# Engineering an antibody Fv against the Rieske iron-sulfur subunit

The target was the Rieske iron-sulfur subunit of the cytochrome bc1 complex, a component of electron transport chains. The site was a patch of short strands and loops, mixing small polar side chains with prolines and charges of both signs.

Target sequence: MNARRRTVLAAGAAGAAALATGCGSSDGDGGGDATGTPPTSDGASPGAAGGVELARTADIPVGGGTVFKERKVVVTQPEEGEFKAFSAVCTHASCLVSTVSDGTINCPCHGSRYGITDAAVEAGPATRPLPAEQISVSGGAIRLT

Starting Fv: VH: QVQLQESGPGLVKPSETLSLTCTVSGFSLGGKDWHWVRQAPGKGLEWLGVIQGLEYTYYNTPFTSRLTISVDTSKNQFSLKLSSVTAADTAVYYCARTYGKAFLHWGQGTLVTVSS VL: EIVLTQSPDFQSVTPKEKVTITCRASQSVGKNLHWYQQKPDQSPKLLIKHASTLESGIPSRFSGSGSGTDFTLTINSLEAEDAATYYCQQSQSDPWTFGQGTKLEIK

In silico complex, binder last:
Amino acid sequence: MNARRRTVLAAGAAGAAALATGCGSSDGDGGGDATGTPPTSDGASPGAAGGVELARTADIPVGGGTVFKERKVVVTQPEEGEFKAFSAVCTHASCLVSTVSDGTINCPCHGSRYGITDAAVEAGPATRPLPAEQISVSGGAIRLT
Amino acid sequence: QVQLQESGPGLVKPSETLSLTCTVSGFSLGGKDWHWVRQAPGKGLEWLGVIQGLEYTYYNTPFTSRLTISVDTSKNQFSLKLSSVTAADTAVYYCARTYGKAFLHWGQGTLVTVSS
Amino acid sequence: EIVLTQSPDFQSVTPKEKVTITCRASQSVGKNLHWYQQKPDQSPKLLIKHASTLESGIPSRFSGSGSGTDFTLTINSLEAEDAATYYCQQSQSDPWTFGQGTKLEIK
């Protein structure tokens, strides 16, 4: 029993809103400086600011999601450009969720399923949602914050 | 526009392996849940199992030691193998796909008879 | 495993009458209960999803209600084409299960 859930989410997942306005230029105003302390760098520097890069936005299916087992996080994209992140640790028995399909995040151990929008339980035996993880989205990168 | 079609032998000998393929048109397999359901003659529907996200399978309890569900994405197919069959495995076999966790799309069904 | 028990098993019905079929779950399934119609030699057809949501293309004489353990499928003003076997199915907990079926025949 080594997994645990994380509870926390400020609902205002402004990451999606920032993505929605992503018409801006790539760097002009510190797009890579998400109010963090990252140095500027040339080329495809992995994450310049504020967290560990988890994925590229292109890695997350629209209407679906991707499980990142090493980080124990699942990232979903309920609507195009809207990204959410949750703990991948099932709230029933601490198994890792395995897949995202047909609008749910699926736990393989006992069949719990969680909705991709808010990780609410859609099918038990789990009774509590997956805890939210904070992320930021910029420059096609998704970072844990 | 979505079509699922089962194919495979209609007659299987006892103790052998029943093998069926579901060919899917109109959708790619990814991001969806693909199920097998059967119905013995004159009986009700019995859920056999699912493959989720092309990788993870879950089988109904009586079948956990005998059933394999797999995918071949290059052919847009998913398959069922049921080993060590007996006459009790005689049934119409359906492949099915869920939408919102309800079975919206079904294949036409194929009768498999287990007999010497 | 969640057992679904339908009632009645069989009913002979008169056209234009109201028909009610029940499904009772051994444990709560919330709203994760779906209804199918199956005519002889045909695949099942989804009628109602999530207890009460009518599937696109299904006549409005069909309706569903209930949550938790007690569910009802209603056919208002039965038509001859509604002669079929009806199944409930739960998607709340693995393994997924079906009710035993309710066969409707026309008198």

Numbering is sequential along each chain. Binder residues carry the prefix VH or VL, and unprefixed residues belong to the target. All structures and binding outcomes were computational estimates, and none was measured.

In the starting model, VH G31, VH T98, VH G100 and VH K101 hydrogen-bonded to D102, and VH D33 to S101. CDR-H2 lay against S98, T99, N106 and P108, CDR-L3 met R113, and VL N32 bonded to the E122 backbone. In each round, a script made replacements in the parent sequence, the best design up to that point.

## Round 1: VL Q92→M and VL W96→Y

Within the Fv, these two CDR-L3 replacements decreased predicted affinity. VL W96 had rested against R113, while VL Q92 had only brushed R113 and the E122–G124 loop. The variant could not be placed reliably on the target. A smaller ring may have covered the arginine less well, but neither replacement was tested alone.

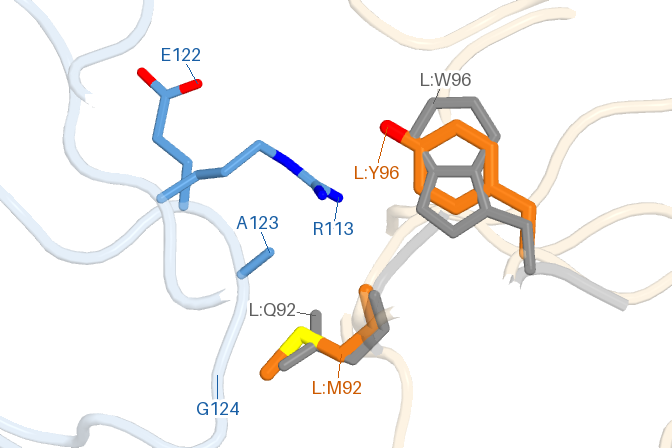
VL Q92→M and VL W96→Y near R113 and E122–G124, with old side chains gray, new ones orange and target residues blue. Each close-up shows one of several predicted models, with close polar atoms joined by dashes; the discussion ignores those that don't recur across predictions.

## Round 2: VH G53→I, VH Y56→L, VH Y58→F and VL Q92→Y

The net result of these four replacements was far poorer predicted binding. In CDR-H2, VH Y56 had covered S98, T99 and P108, VH G53 had grazed T99 and S101, and VH Y58 had grazed P108. VL Q92 had been peripheral. No dependable complex emerged, so crowding by isoleucine in place of glycine was only one possible cause.

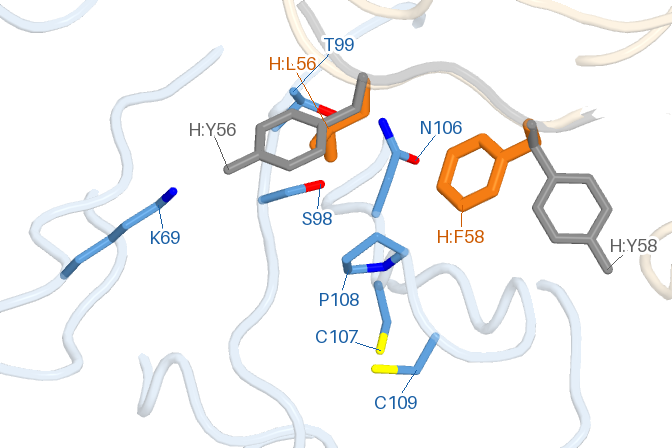
VH Y56→L and VH Y58→F near S98, T99 and N106–C109.

## Round 3: VH D33→L, VH G53→I, VH Y56→F and VH K101→S

With this set included, the Fv was expected to fall far below the parent sequence. Besides altering CDR-H2, it removed the CDR-H1 carboxylate that had bonded to S101. It also removed the CDR-H3 lysine, which had lain along D102, T104 and R113 and bonded to the first two. The new binding geometry was uncertain, and the loss could not be apportioned.

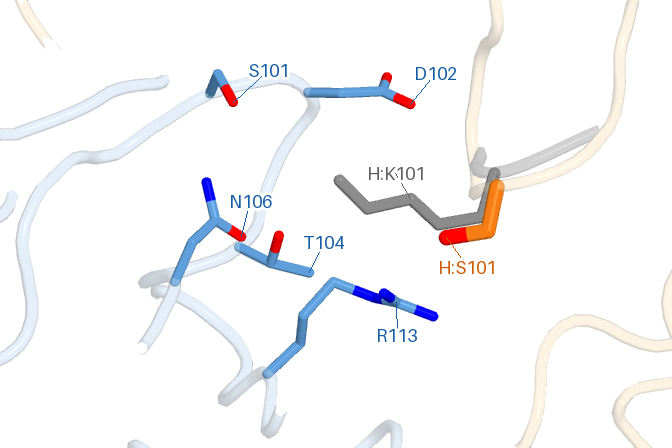
VH K101→S near D102, T104 and R113.

## Round 4: VL S93→N

Within CDR-L3, VL S93→N sharply decreased predicted affinity. The serine had made no persistent target contact, and the variant gave no trustworthy pose, so the contacts did not explain the result.

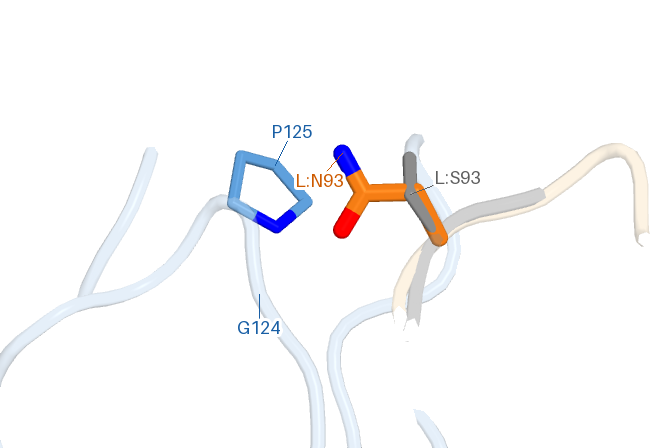
VL S93→N near G124 and P125.

## Round 5: VH D33→Q, VH Q52→S, VH Y99→H and VH G100→A

The verdict on this group was much poorer computed binding. VH D33 had bonded to S101 and VH Q52 had leaned on N106. In CDR-H3, VH Y99 had skimmed D102 while the VH G100 backbone bonded to it. Disturbing these neighboring contacts together may have been costly, but the variant's position was too uncertain to tell. The starting design remained the parent sequence.

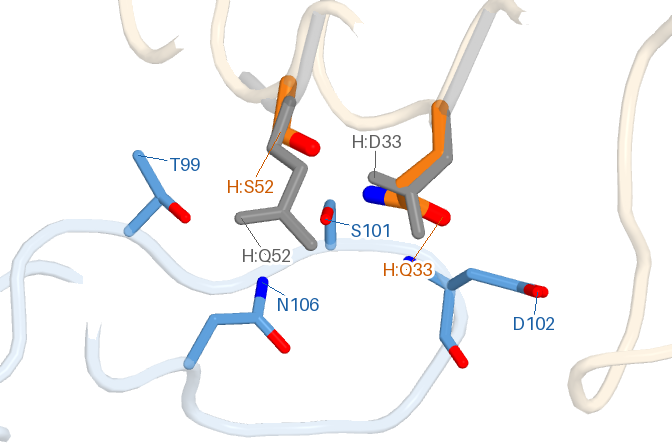
VH D33→Q and VH Q52→S near T99, S101, D102 and N106.

## Round 6: VH Y56→D and VL D94→N

Carrying VH Y56→D and VL D94→N, the Fv was predicted to outbind the parent sequence. Where the tyrosine had simply packed, VH D56 hydrogen-bonded to S98 and T99, whose hydroxyls are natural partners for a carboxylate, and still rested on T99. VL N94 gave up the aspartate's salt bridge to R113 and only grazed G111.

The Fv shifted, and VL W96 ceased to pack against R113. The new bonds or the repositioning may have outweighed these losses, but the two replacements could not be credited separately. Both were carried forward.

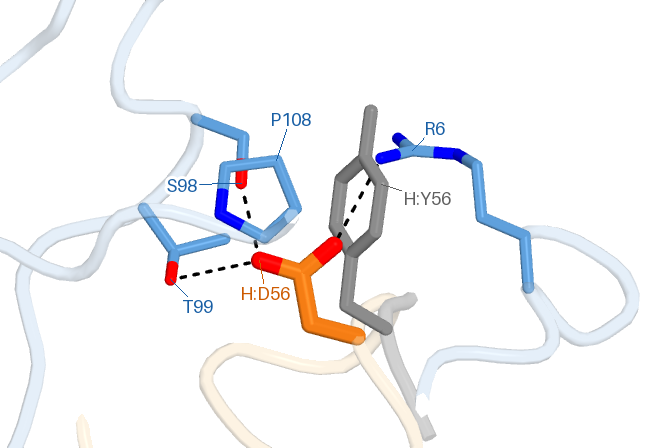
VH Y56→D near S98, T99 and P108.

## Round 7: VH D56→E, VH Y58→F, VH Y59→T and VH G100→A

Within VH, these replacements left predicted affinity about the same. Although the pose moved, VH E56 kept the bonds to S98 and T99, and VH A100 kept the backbone bond to D102. VH F58 lost the tyrosine's bond to the C107 backbone but lay against P108 and G111, and VH T59 made no lasting contact. The chemistry was largely conserved, which probably explained the tie, and the parent sequence was retained.

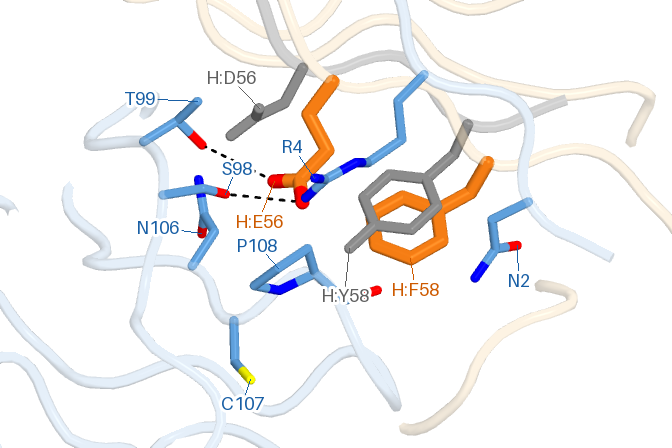
VH D56→E and VH Y58→F near S98, T99, C107 and P108.

## Round 8: VH G53→Y and VH Y58→W

The net effect of this pair was far poorer modelled binding. VH G53 had sat close to T99 and S101, while VH Y58 had bonded to the C107 backbone and rested on G111. Both replacements added bulk to CDR-H2, suggesting crowding, although no reliable complex was available to show it.

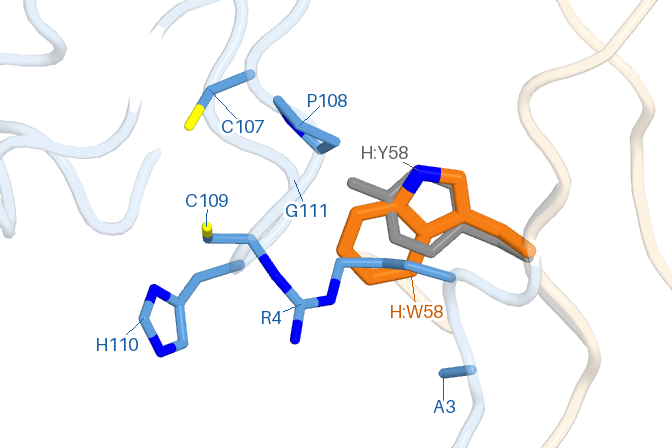
VH Y58→W near the target's C107–G111 segment.

## Round 9: VH Y58→H

With VH Y58→H in place, the Fv was expected to bind better than the parent sequence. Histidine exchanged the tyrosine's contacts with C107 and G111 for packing against P108, and VH Q52 settled back onto N106. The gain belonged to this replacement alone, plausibly because the smaller ring fitted the proline and let the loop seat better. It was carried forward.

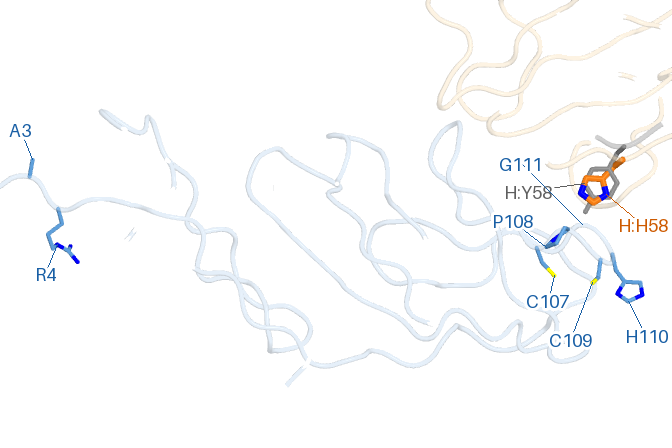
VH Y58→H near C107, P108 and G111.

## Round 10: VH Q52→M, VH Y99→K, VH K101→L and VL S93→M

Within the Fv, these four replacements increased predicted affinity. VH L101 surrendered the lysine's hydrogen bonds to S101, D102 and T104 but stayed against R113, no longer setting one positive charge beside another. VL M93 reached P125, a nonpolar contact that serine had lacked. VH M52 still covered N106, and VH K99 remained marginal to D102.

As the pose adjusted, VH D33 formed a salt bridge with R113, and the VL Q92 backbone bonded to that of G124. The bonds from VH T98 to D102 and from VL S91 to R113 disappeared. Better charge pairing and added nonpolar packing were plausible causes, although no replacement was isolated. All four entered the parent sequence.

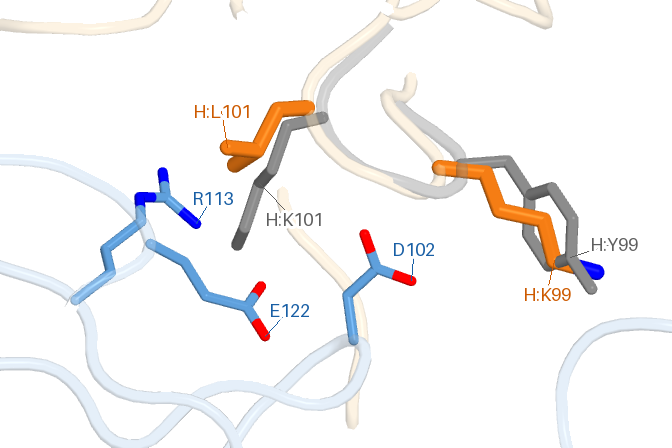
VH K101→L and VH Y99→K near D102, R113 and E122.

## Round 11: VH H58→T

The verdict on VH H58→T was poorer predicted binding. Threonine scarcely reached P108, and nearby VH E55 lost its packing against T99. The short, branched side chain apparently could not supply the surface that histidine had offered the proline.

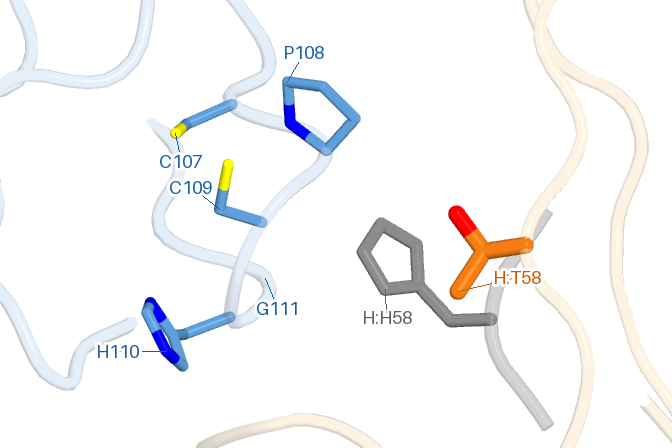
VH H58→T near P108 and its neighbors from C107 to G111.

## Round 12: VH G26→A and VL N32→D

With this pair included, the Fv was predicted to trail the parent sequence by a wide margin. In CDR-L1, VL D32 lost the asparagine's hydrogen bond to the E122 backbone, and the pose changed. Aspartate lacks the amide's donor group and may also have been repelled by the glutamate. The CDR-H1 position had no stable target contact before or after, although an indirect effect remained possible.

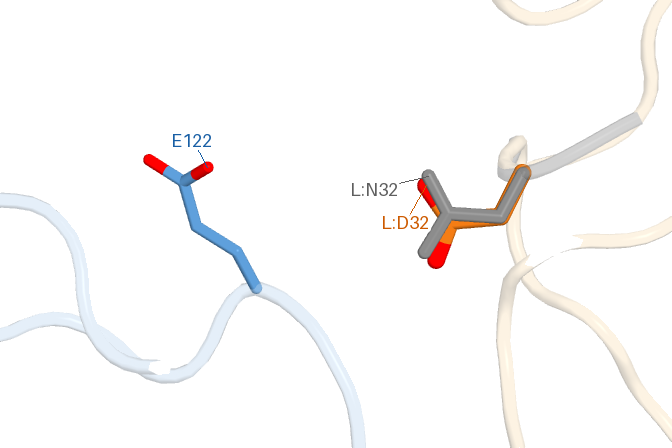
VL N32→D near E122.

## Round 13: VH K32→F, VH D56→S, VH H58→T and VH T98→S

Within VH, this set decreased computed affinity. VH S56 bonded to S98 but no longer to T99, and VH T58 again fell away from P108. VH F32 and VH S98, like their predecessors, only brushed S101 and D102 respectively, while VL Q92 gained packing against A123. Since VH H58→T had been unfavorable alone, it probably contributed here.

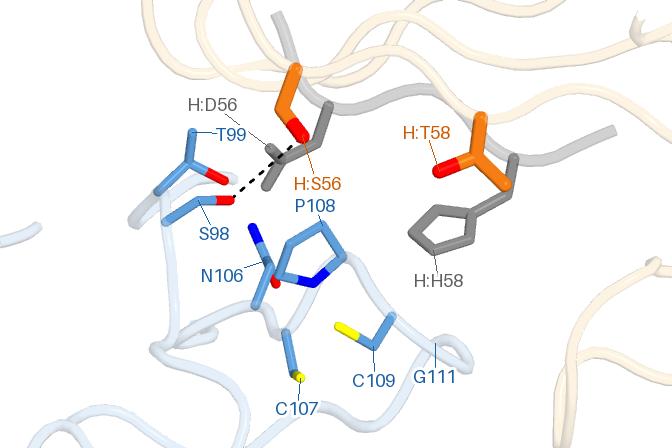
VH D56→S and VH H58→T near S98, T99 and P108.

## Round 14: VH K32→Y, VH D56→Y, VH H58→Y and VH K99→Y

The net result of four tyrosines was far poorer predicted binding. VH Y56 lay against T99 and P108 without the aspartate's hydrogen bonds, and VH Y58 left P108 for the target's N2 and A3. The Fv moved, bringing VL Q92 onto A123 and taking VH E55 off T99. VH Y32 and VH Y99 stayed peripheral, so the large CDR-H2 rings seemed the likelier cause.

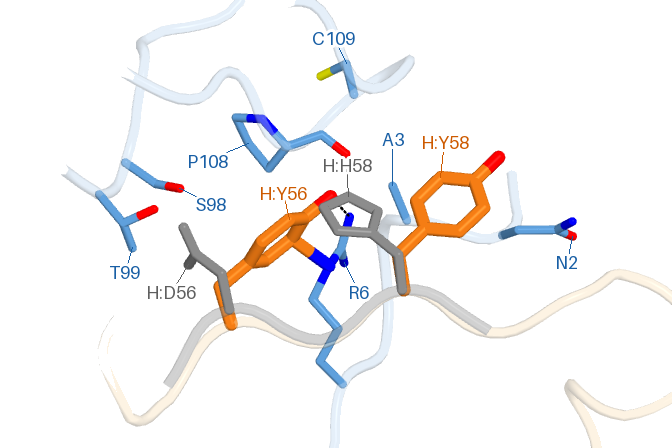
VH D56→Y and VH H58→Y near N2, A3, S98, T99 and P108.

## Round 15: VH D56→F and VH T98→N

Bearing these two replacements, the Fv was expected to bind far less well than the parent sequence. VH F56 covered S98, T99 and P108 but could not bond to the hydroxyls, and VH E55 again left T99. VH N98 only skimmed D102 and R113.

Other changes looked helpful: VH H58 gained contacts with H110 and the P108 backbone, VH R97 formed a salt bridge with D102, and VH D33 was no longer close to that like charge. The contacts therefore did not fully explain so large a loss.

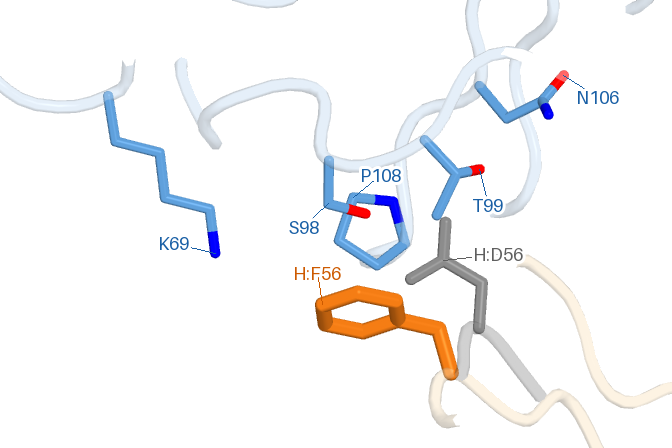
VH D56→F near S98, T99 and P108.

## Round 16: VH M52→A, VH H58→Y, VL N32→S and VL W96→F

Within the Fv, this combination decreased predicted affinity. VH A52 hardly reached N106, VH Y58 lay against H110 instead of P108, and VL S32 lost the bond to the E122 backbone. VL F96 gave up an already faint contact with R113. The shifted pose brought VL M93 against G124, apparently too little to offset these losses.

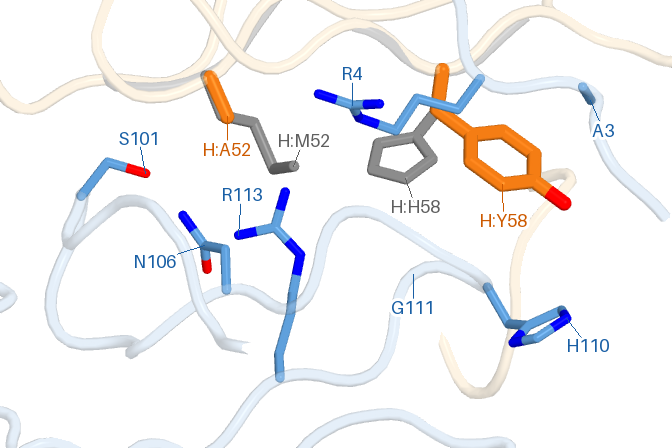
VH H58→Y and VH M52→A near N106, H110, G111 and R113.

## Round 17: VH D56→L

The verdict on VH D56→L was essentially unchanged predicted binding. Leucine lost the hydrogen bonds to S98 and T99 and packed against N106 and P108 instead. Those bonds were thus dispensable in the model, presumably because nonpolar contact from a medium-sized side chain could compensate. The parent sequence kept its aspartate.

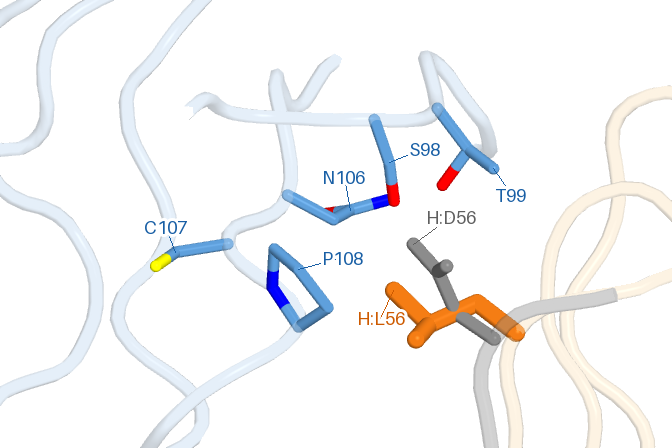
VH D56→L near S98, T99, N106 and P108.

## The final design and the target's preferences

The best design was the product of round 10, and its predicted binding was far better than that of the starting Fv. It carried VH Q52→M, VH Y56→D, VH Y58→H, VH Y99→K, VH K101→L, VL S93→M and VL D94→N.

Final Fv: VH: QVQLQESGPGLVKPSETLSLTCTVSGFSLGGKDWHWVRQAPGKGLEWLGVIMGLEDTHYNTPFTSRLTISVDTSKNQFSLKLSSVTAADTAVYYCARTKGLAFLHWGQGTLVTVSS VL: EIVLTQSPDFQSVTPKEKVTITCRASQSVGKNLHWYQQKPDQSPKLLIKHASTLESGIPSRFSGSGSGTDFTLTINSLEAEDAATYYCQQSQMNPWTFGQGTKLEIK

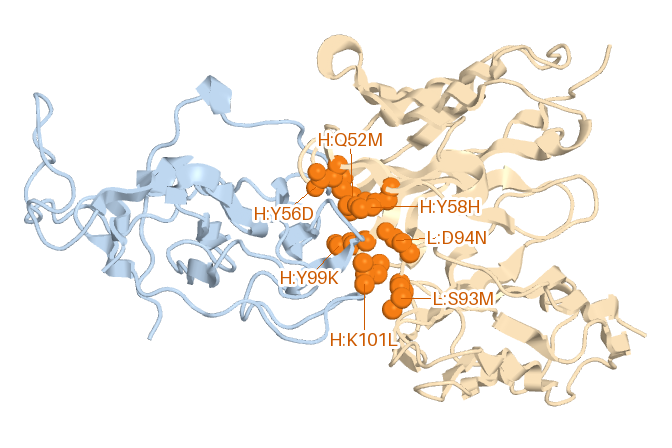
The final complex, with the target pale blue, the Fv pale orange and side chains that differ from the start as orange spheres.

In CDR-H2, the predictions favored side chains of moderate size. The firmest case was VH H58 against P108, which beat both tyrosine and threonine in single replacements. VH position 56 accepted either an acid bonding to S98 and T99 or a leucine packing nearby, and VH M52 covered N106.

Around R113, the predictions favored acidic VH D33 and nonpolar VH L101, although this evidence came from grouped replacements. The backbones of VH G31 and VH G100 held D102. The E122–P125 loop was met by the amide of VL N32, the backbone of VL Q92 and the flexible, nonpolar side chain of VL M93.

The predictions disfavored VL S93→N and VH H58→T individually. With less certainty, because other replacements accompanied them, they also argued against bulk at VH G53, aromatic rings at VH position 56, a positive side chain beside R113, and aspartate or serine in place of VL N32.